Side-chain replacements in a minibinder against a DUF2283 protein

The target was a DUF2283 domain-containing protein from Gloeocapsopsis, possibly a single domain of it.

Target sequence: MKFTYDKATDDAYIKFSPKSVVDSIEIEEDIVFDLDENDEVIGVEILSLKNKTPEQLRNIYRYSEYPIKNEDIQELKDIFSCFIPCGV

Starting binder: LIADLIDALFDKKLGGKLTEMQDIKARRVIRKLVKGFLEGVREGKSEADLKRIAKQAIKDFVKEKMSNFSEDEQDDITSRMVDIFELAVEVALQ

The two are predicted to dock like this:
């Protein structure tokens, strides 16, 4: 997994797999899923990461049409805890 | 696979010139424009019109997302992205 963060724009990208991206979907404003040839999520782009609420970040975990694998969800939660406290 | 070709062309023509976030966004733009071009051709739209629309979209993207570069550098990046787009669609139509 690779995490890229641009401090100047507050944009983040998390790539779970080295596979080529074949398609992208915007699941909501400022959040994009990158998909491989099997429609599996291999990357997530988040614009304005520090401005996201915990609920907005939880929507990433709960997006049912293109579910993120459980091991990748745990890594996302660990990253997000460094920027926005999730849960209590 | 066209996705692999687009990535290889970016590595060759734009490798090391963009920030990581700019590179991610630029590749997504090209993938979207290639997909839209191929869909438009299947619908019977003019290839010349589709290419003109794509070139303008690339120019607008560079102006918006690569403002840290000078105008001359932006023109160079735009030209390289257009070359990637044109070659990718040429290969996809063969």
């Amino acid at each position: 997994m690779k995490f890229t963060y641009d401090k100047a724009t507050d944009d983040a990208y998390i790539k779970f797999s080295p596979k080529s991206v074949v398609d992208s979907i915007e699941i909501e404003e400022d959040i994009v899923f990158d998909l491989d040839e099997n429609d599996e999520v291999i990357g997530v782009e988040i614009l304005s990461l520090k401005n996201k609420t915990p609920e907005q970040l939880r929507n990433i975990y709960r997006y049912s049409e293109y579910p993120i694998k459980n091991e990748d969800i745990q890594e996302l939660k660990d990253i997000f805890s460094c920027f926005i406290p999730c849960g209590v | 696979l066209i996705a692999d070709l687009i990535d290889a062309l970016f590595d060759k023509k734009l490798g090391g010139k963009l920030t990581e976030m700019q590179d991610i966004k630029a590749r997504r733009v090209i993938r979207k424009l290639v997909k839209g071009f191929l869909e438009g051709v299947r619908e019977g739209k003019s290839e010349a019109d589709l290419k003109r629309i794509a070139k303008q979209a690339i120019k607008d993207f560079v102006k918006e997302k690569m403002s840290n570069f000078s105008e001359d550098e932006q023109d160079d990046i735009t030209s390289r992205m257009v070359d990637i787009f044109e070659l990718a669609v040429e290969v996809a139509l063969q």

All structures here, and all gains, losses and neutral effects, were computed rather than measured.

The mutant with Leu1Pro, Ile24Arg and Glu90Ser looked, in prediction, neither better nor worse than the starting design, which stayed the baseline for comparison. On the binder's second helix, Arg24 kept isoleucine's packing against target Tyr13 and added salt bridges to target Asp11 and Glu45. Binder Met21 reached target Thr9 but lost Thr4 and Ala12, perhaps offsetting the new charge pairs. Pro1 and Ser90 made no lasting contact.

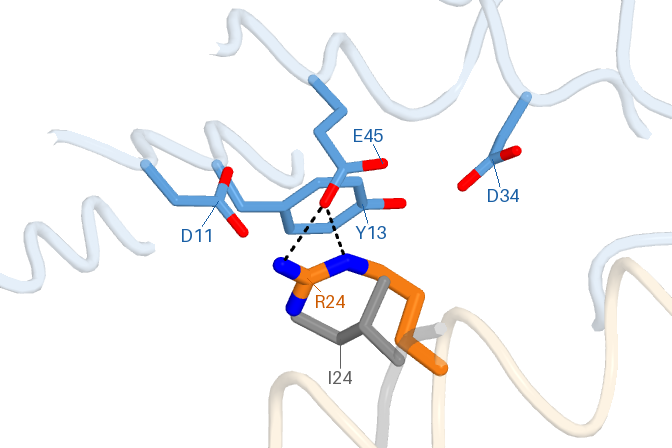
Ile24Arg beside target Asp11, Tyr13, Asp34 and Glu45, with the old side chain gray, the new one orange and target residues blue. Throughout, dashed lines are the polar contacts of just the one model drawn; a bond that most other predictions lack is treated as absent in the text.

Ala3Phe, Lys25His and Arg31Phe together probably lowered affinity sharply, according to the model, and no reliable bound structure emerged. Binder Ala3, on the first helix, had rested against target Val22. On the second, Lys25 had paired with target Asp11 and Glu45, and Arg31 had lain against target Val21. Every replacement introduced a ring, so crowding was possible, but none could be singled out.

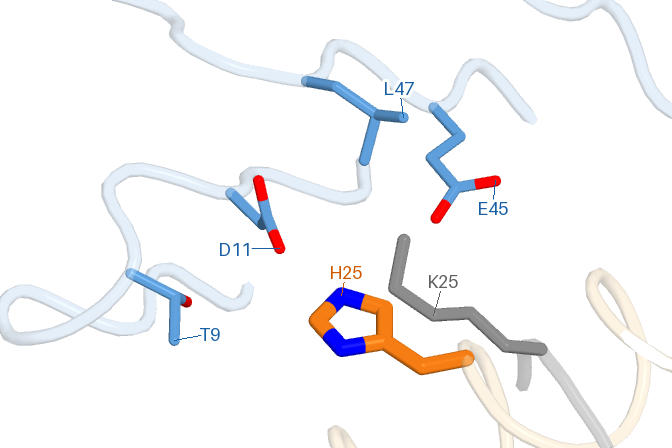
Lys25His with target Thr9, Asp11, Glu45 and Leu47.

Introduced into the baseline, Glu20Ala, Arg28Tyr and Arg31Glu produced a large predicted loss of binding and left the docking uncertain. Binder Glu20 had formed a salt bridge with target Lys2 and a hydrogen bond with Thr4. Binder Arg28 had packed against target Ser24 and Val32 while pairing with Asp34 and Glu45. Removing these charges and adding a carboxylate near an acidic surface plausibly spoiled the electrostatic match.

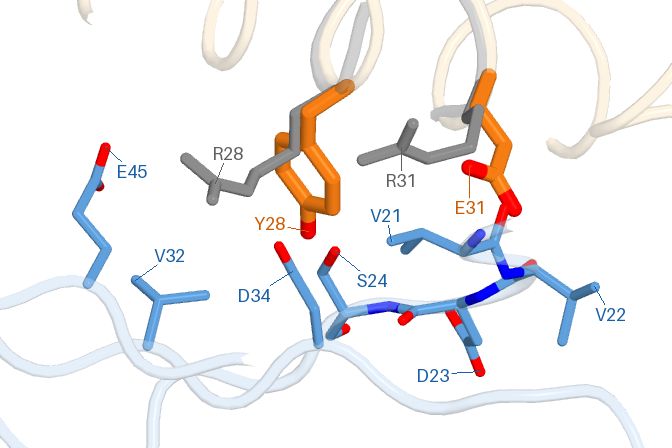
Arg28Tyr and Arg31Glu, overlaid on the baseline pose, with target Val21, Asp23, Asp34 and Glu45.

For Leu1Gln with Met21Tyr, the computed outcome was strongly negative, with no dependable placement on the target. Binder Leu1 had only grazed target Val22 and Glu37. Binder Met21, on the second helix, had nestled among target strand residues Thr4, Asp6, Asp11, Ala12, Tyr13 and Glu45. A rigid ring in that site was the likelier problem, although this pair could not establish it.

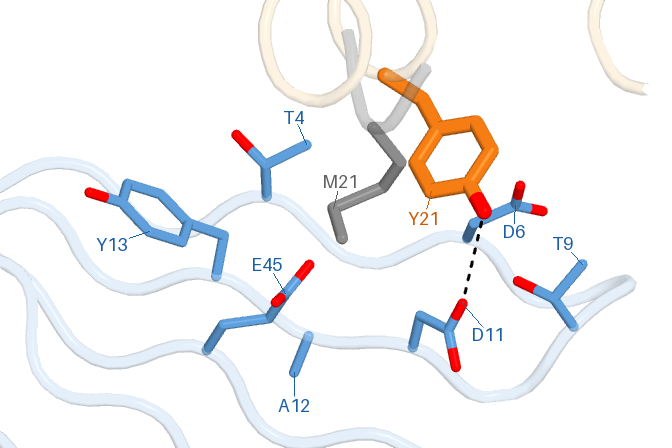
Met21Tyr among target Thr4, Asp6, Asp11, Ala12 and Tyr13.

When Ile24Met, Arg28Ala and Arg31Gln were made, predicted binding went far down, and the complex could not be modelled with confidence. Methionine kept a hydrophobic group where the binder had met target Tyr13, but alanine could reproduce neither the reach of Arg28 nor its salt bridges. That loss was a reasonable suspect, though Gln31 also removed a positive charge.

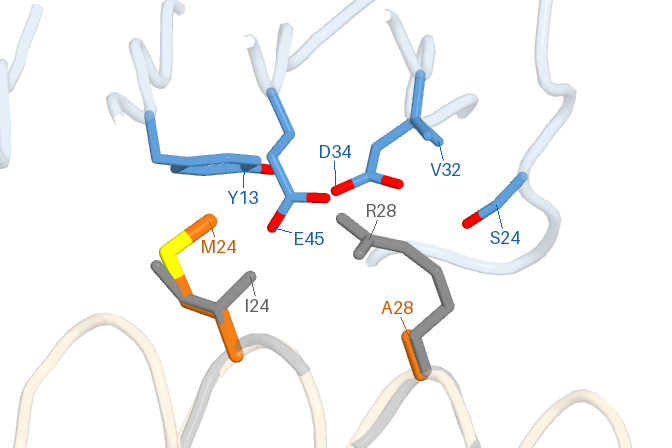
Arg28Ala and Ile24Met, superimposed on the baseline pose, with target Tyr13, Val32, Asp34 and Glu45.

The mutant carrying Met21Ser, Lys25Leu and Lys35Ser looked like a far worse binder in the calculation and had no trustworthy bound arrangement. Serine was presumably too short to fill the methionine's site. The other replacements removed the lysines that had paired with target Asp11, Glu45 and Asp23, so the individual effects were confounded.

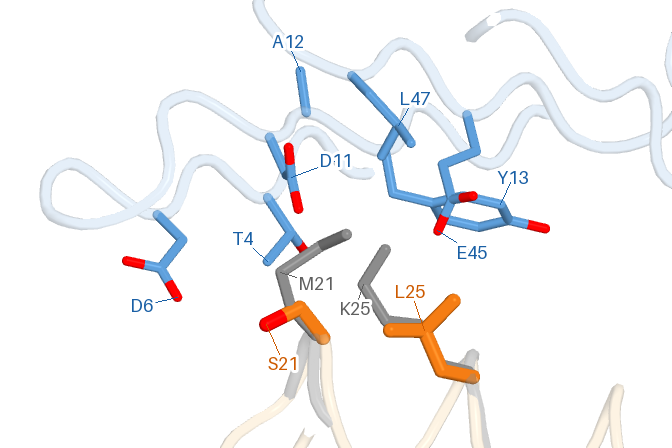
Met21Ser and Lys25Leu, laid onto the baseline pose, with target Asp11, Tyr13, Glu45 and Leu47.

By the model's estimate, Met21Lys alone probably lowered affinity greatly, and no convincing complex was found. Lysine is long and flexible like methionine, and might have seemed suited to target Asp6, Asp11 and Glu45. The result suggested that the site favored uncharged packing despite those acids, perhaps because an ammonium group is costly to strip of water.

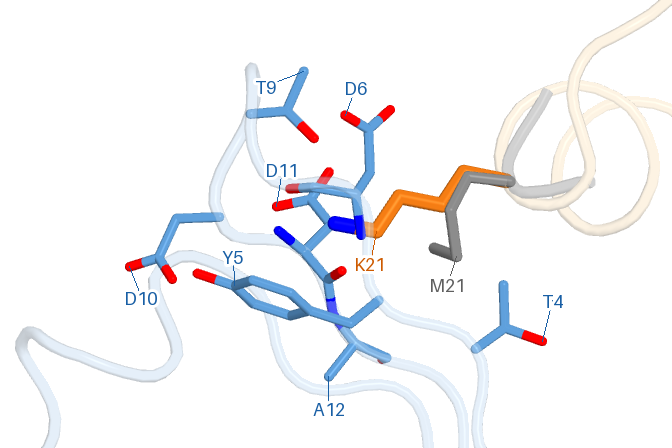
Met21Lys, overlaid on the baseline pose, with target Thr4, Asp6, Asp11 and Ala12.

Adding Met21Leu, Ile24Leu and Lys35Met to the baseline produced a steep predicted loss, with the binding mode unresolved. Both leucines preserved hydrophobic character but changed the shape offered to target Tyr13, while Met35 could not form a salt bridge with target Asp23. Branched leucine may have fitted the methionine's site poorly, but its effect was not isolated.

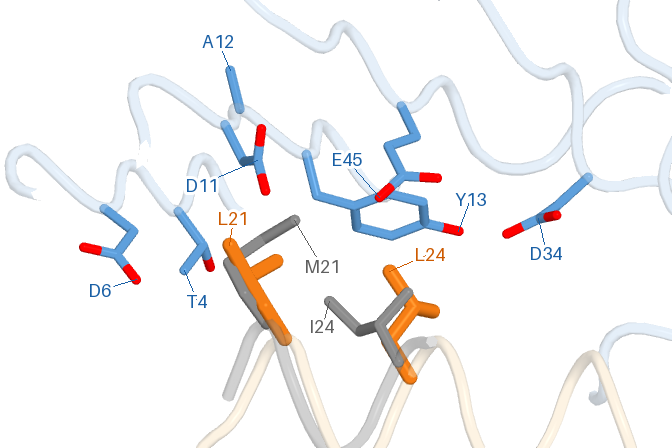
Met21Leu and Ile24Leu with target Thr4, Ala12, Tyr13 and Glu45.

The calculation for Met21Arg with Arg28Thr came out strongly negative and gave no credible docking. Arginine placed a bulky charged group where methionine had packed, echoing the lysine mutant. Threonine was probably too short to span target Ser24 and Val32, and had no charge for Glu45. Either replacement might have been enough.

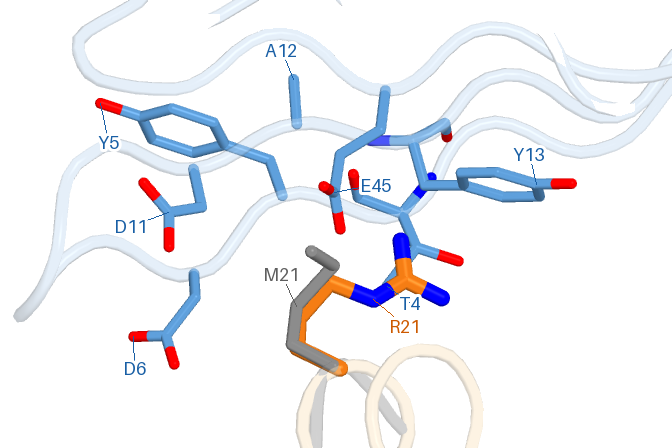
Met21Arg, superimposed on the baseline pose, with target Asp6, Asp11, Tyr13 and Glu45.

With Met21Ala alone, expected binding fell steeply, and the binder found no well-defined position. Alanine suits a helix and adds neither charge nor bulk, so a clash was unlikely. The simplest inference was that the interface depended on methionine's packing across the target strands.

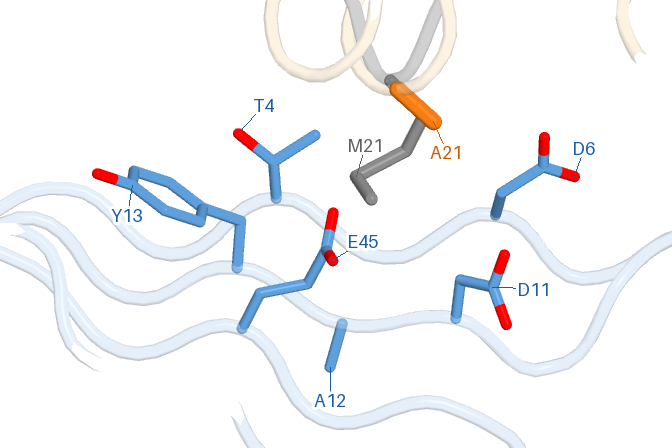
Met21Ala, laid onto the baseline pose, with target Thr4, Asp6, Ala12 and Tyr13.

The Asp7Thr and Arg31Phe mutant looked like a much poorer binder in the model, which could not place it reliably. Binder Asp7, on the first helix, had only brushed target Ser20, whereas Arg31 had packed against target Val21. Phe31 had now appeared in two large predicted losses, hinting that a ring could not substitute for the flexible, charged arginine, though it was never tested alone.

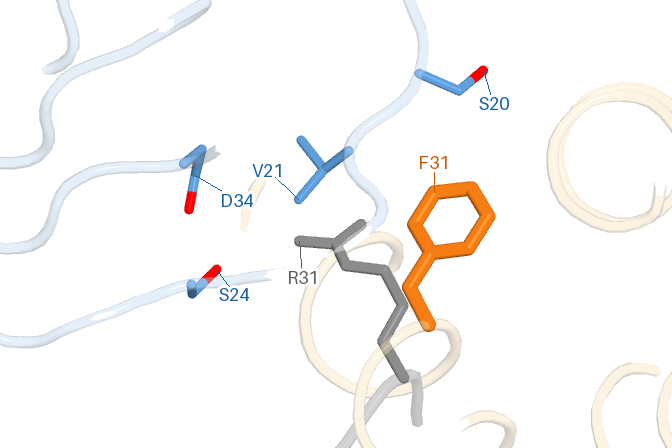
Arg31Phe near target Ser20, Val21, Ser24 and Asp34.

Arg42Lys and Lys45Glu, by the same modelling, probably did not alter affinity, and the baseline was retained. These binder positions, on the second helix and the following loop, had no persistent target contact before or after. That distance presumably explained why even a charge reversal was tolerated.

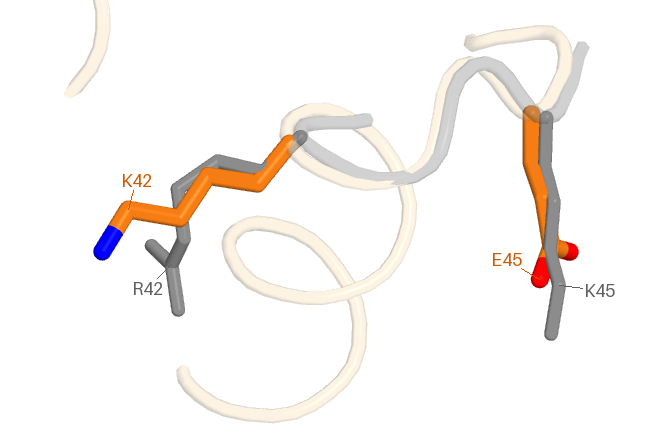
Arg42Lys and Lys45Glu, with no target residue close enough to be drawn.

Introduced by itself, Lys25Leu produced a predicted gain in binding and became the new baseline. Binder position 25 gave up its salt bridges to target Asp11 and Glu45 and packed against target Leu47 instead. Binder Lys65, on the third helix, took over Asp11. Binder Arg31 gained a hydrogen bond to target Ser24 and replaced Arg28 as the partner of target Asp34, while binder Asp4 lost its hydrogen bond to target Ser20.

Hydrophobic contact was apparently worth more here than the lysine's charge pairs, particularly with another residue available for Asp11. The earlier loss with Leu25 therefore probably came from the accompanying serines.

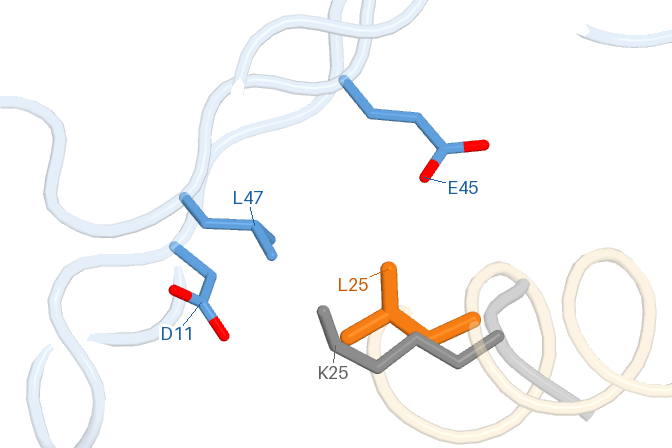
Lys25Leu with target Asp11, Glu45 and Leu47.

The computed outcome for Lys12Glu with Ile24Val was positive, and both were carried into the baseline. Binder Val24 still packed against target Tyr13 and now also met Glu45, although binder Arg31 lost its salt bridge to target Asp34. Binder position 12 stayed out of steady contact. The smaller valine may have let the helix sit more snugly, but the credit could not be divided.

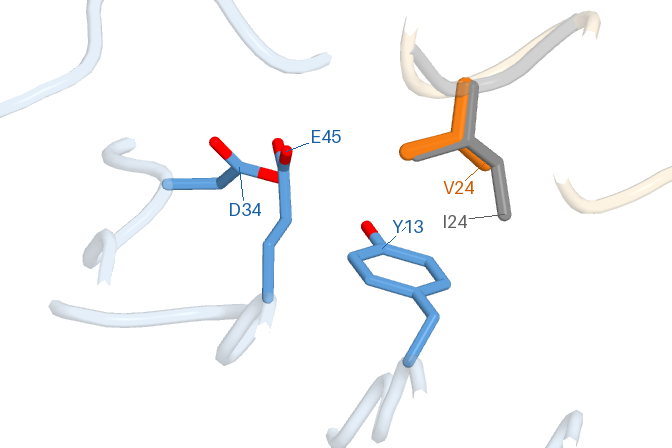
Ile24Val with target Tyr13, Asp34 and Glu45.

When Leu1Phe was made, predicted binding dropped a long way. Leucine at the binder's N-terminus had by now been packing against target Val22, and phenylalanine did not hold that contact. Binder Arg31 regained its salt bridge to target Asp34. These modest changes did not explain so large a loss.

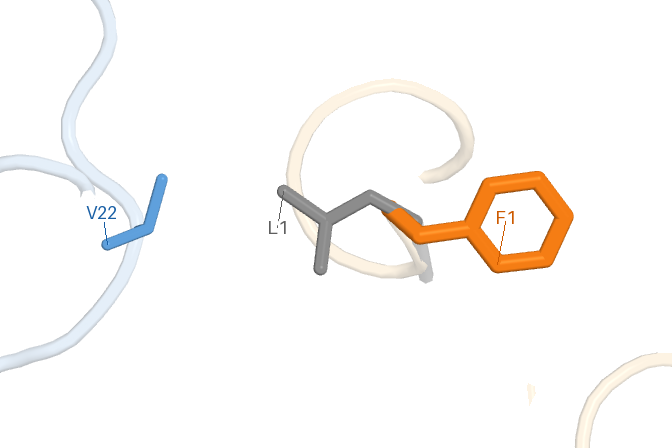
Leu1Phe near target Val22.

The single Met21Tyr mutant looked far worse than the baseline in prediction, with no reliable complex. Methionine had been packing against target Asp6, Asp11, Ala12 and Tyr13. With no accompanying replacement, the loss belonged to tyrosine, whose broad ring probably could not follow the contours that a slender chain had filled.

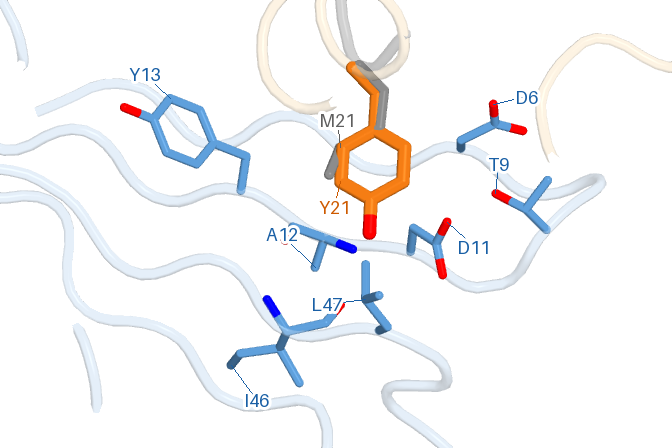
Met21Tyr, overlaid on the baseline pose, with target Asp6, Asp11, Ala12 and Tyr13.

According to the model, Leu1Ser, Asp4Ser and Lys17Ile probably raised affinity, and all three entered the baseline. None of the new residues touched the target consistently, and the packing of binder Leu1 on target Val22 was gone, so contacts did not account for the gain. The mutant did suggest that this packing was dispensable, and that its loss alone had not caused the Phe1 result.

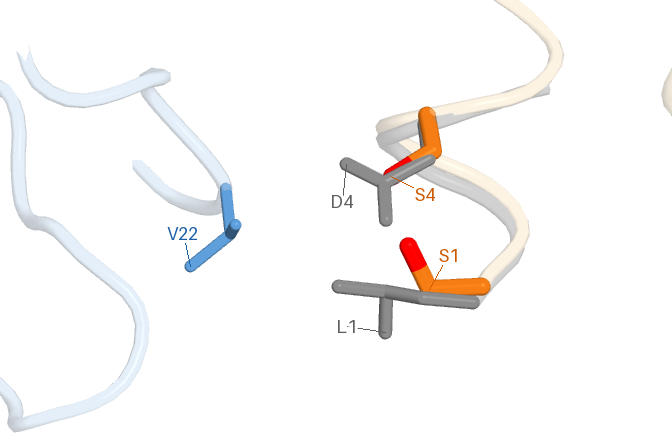
Leu1Ser and Asp4Ser near target Val22.

Placed in this baseline, Asp7Leu, Leu25Tyr and Arg28Lys produced a large predicted loss and no settled binding mode. Binder Asp7 had only skimmed target Ser20 and Val21. Tyrosine may have been too large where Leu25 met target Leu47. Lysine kept the charge of Arg28 but lacked the flat guanidinium of the side chain that had lain over target Ser24, Val32 and Glu45. The contributions could not be separated.

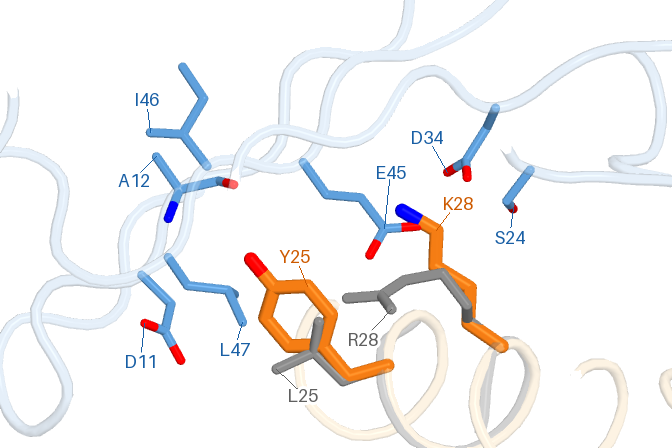
Arg28Lys and Leu25Tyr, superimposed on the baseline pose, with target Ser24, Asp34, Glu45 and Leu47.

The computed effect of Val24Arg, Arg28Glu and Arg31Tyr was strongly negative, and the docking was again uncertain. Binder Glu28 put a negative charge where arginine had paired with target Glu45, while Tyr31 replaced the residue touching target Val21 and Ser24. Arg24 had been tolerated in an earlier background, so suspicion fell more on the other replacements.

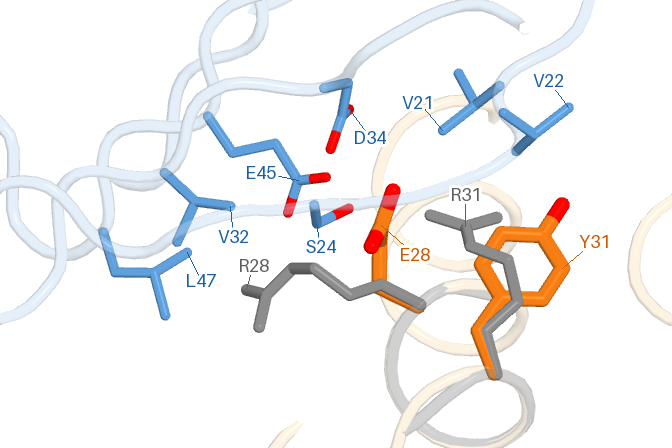
Arg28Glu and Arg31Tyr, laid onto the baseline pose, with target Val21, Ser24, Asp34 and Glu45.

The best design was thus the baseline carrying Leu1Ser, Asp4Ser, Lys12Glu, Lys17Ile, Ile24Val and Lys25Leu. It was predicted to bind far better than the start, with a confidently modelled interface.

Final binder: SIASLIDALFDEKLGGILTEMQDVLARRVIRKLVKGFLEGVREGKSEADLKRIAKQAIKDFVKEKMSNFSEDEQDDITSRMVDIFELAVEVALQ

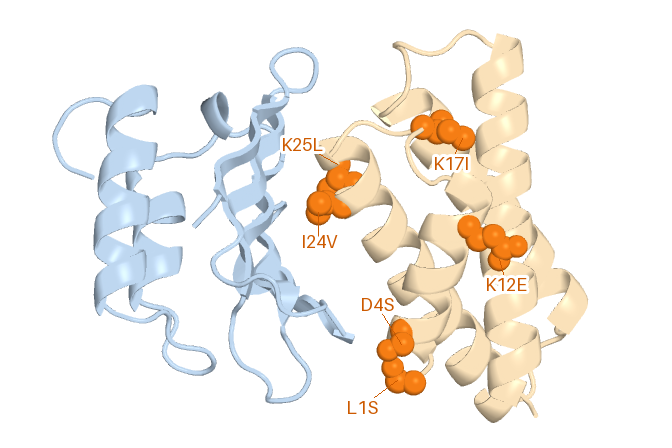
The final complex, with the target pale blue, the binder pale orange and side chains that differ from the start as orange spheres.

For this target, the predictions favored an interface carried by the binder's second helix. The clearest preference was for slender, uncharged Met21 against target Thr4, Asp6, Asp11, Ala12 and Tyr13. Beside it, they favored leucine at binder position 25 for target Leu47 and a compact hydrophobic residue such as valine at 24 for target Tyr13 and Glu45. They also supported keeping binder Arg28, over target Ser24, Val32 and Glu45, and Arg31, against target Val21 and Ser24, although neither was replaced alone. Around this core, binder Glu20 paired with target Lys2, Lys65 paired with target Asp11, and Ala3 packed on target Val22.

The predictions argued against shortening, charging or enlarging binder residue 21 and against phenylalanine at position 1. Less directly, they disfavored rings at 25, 28 and 31 and acids at 28 and 31. Despite the target's acidic surface, they rewarded well-fitted packing more than additional salt bridges.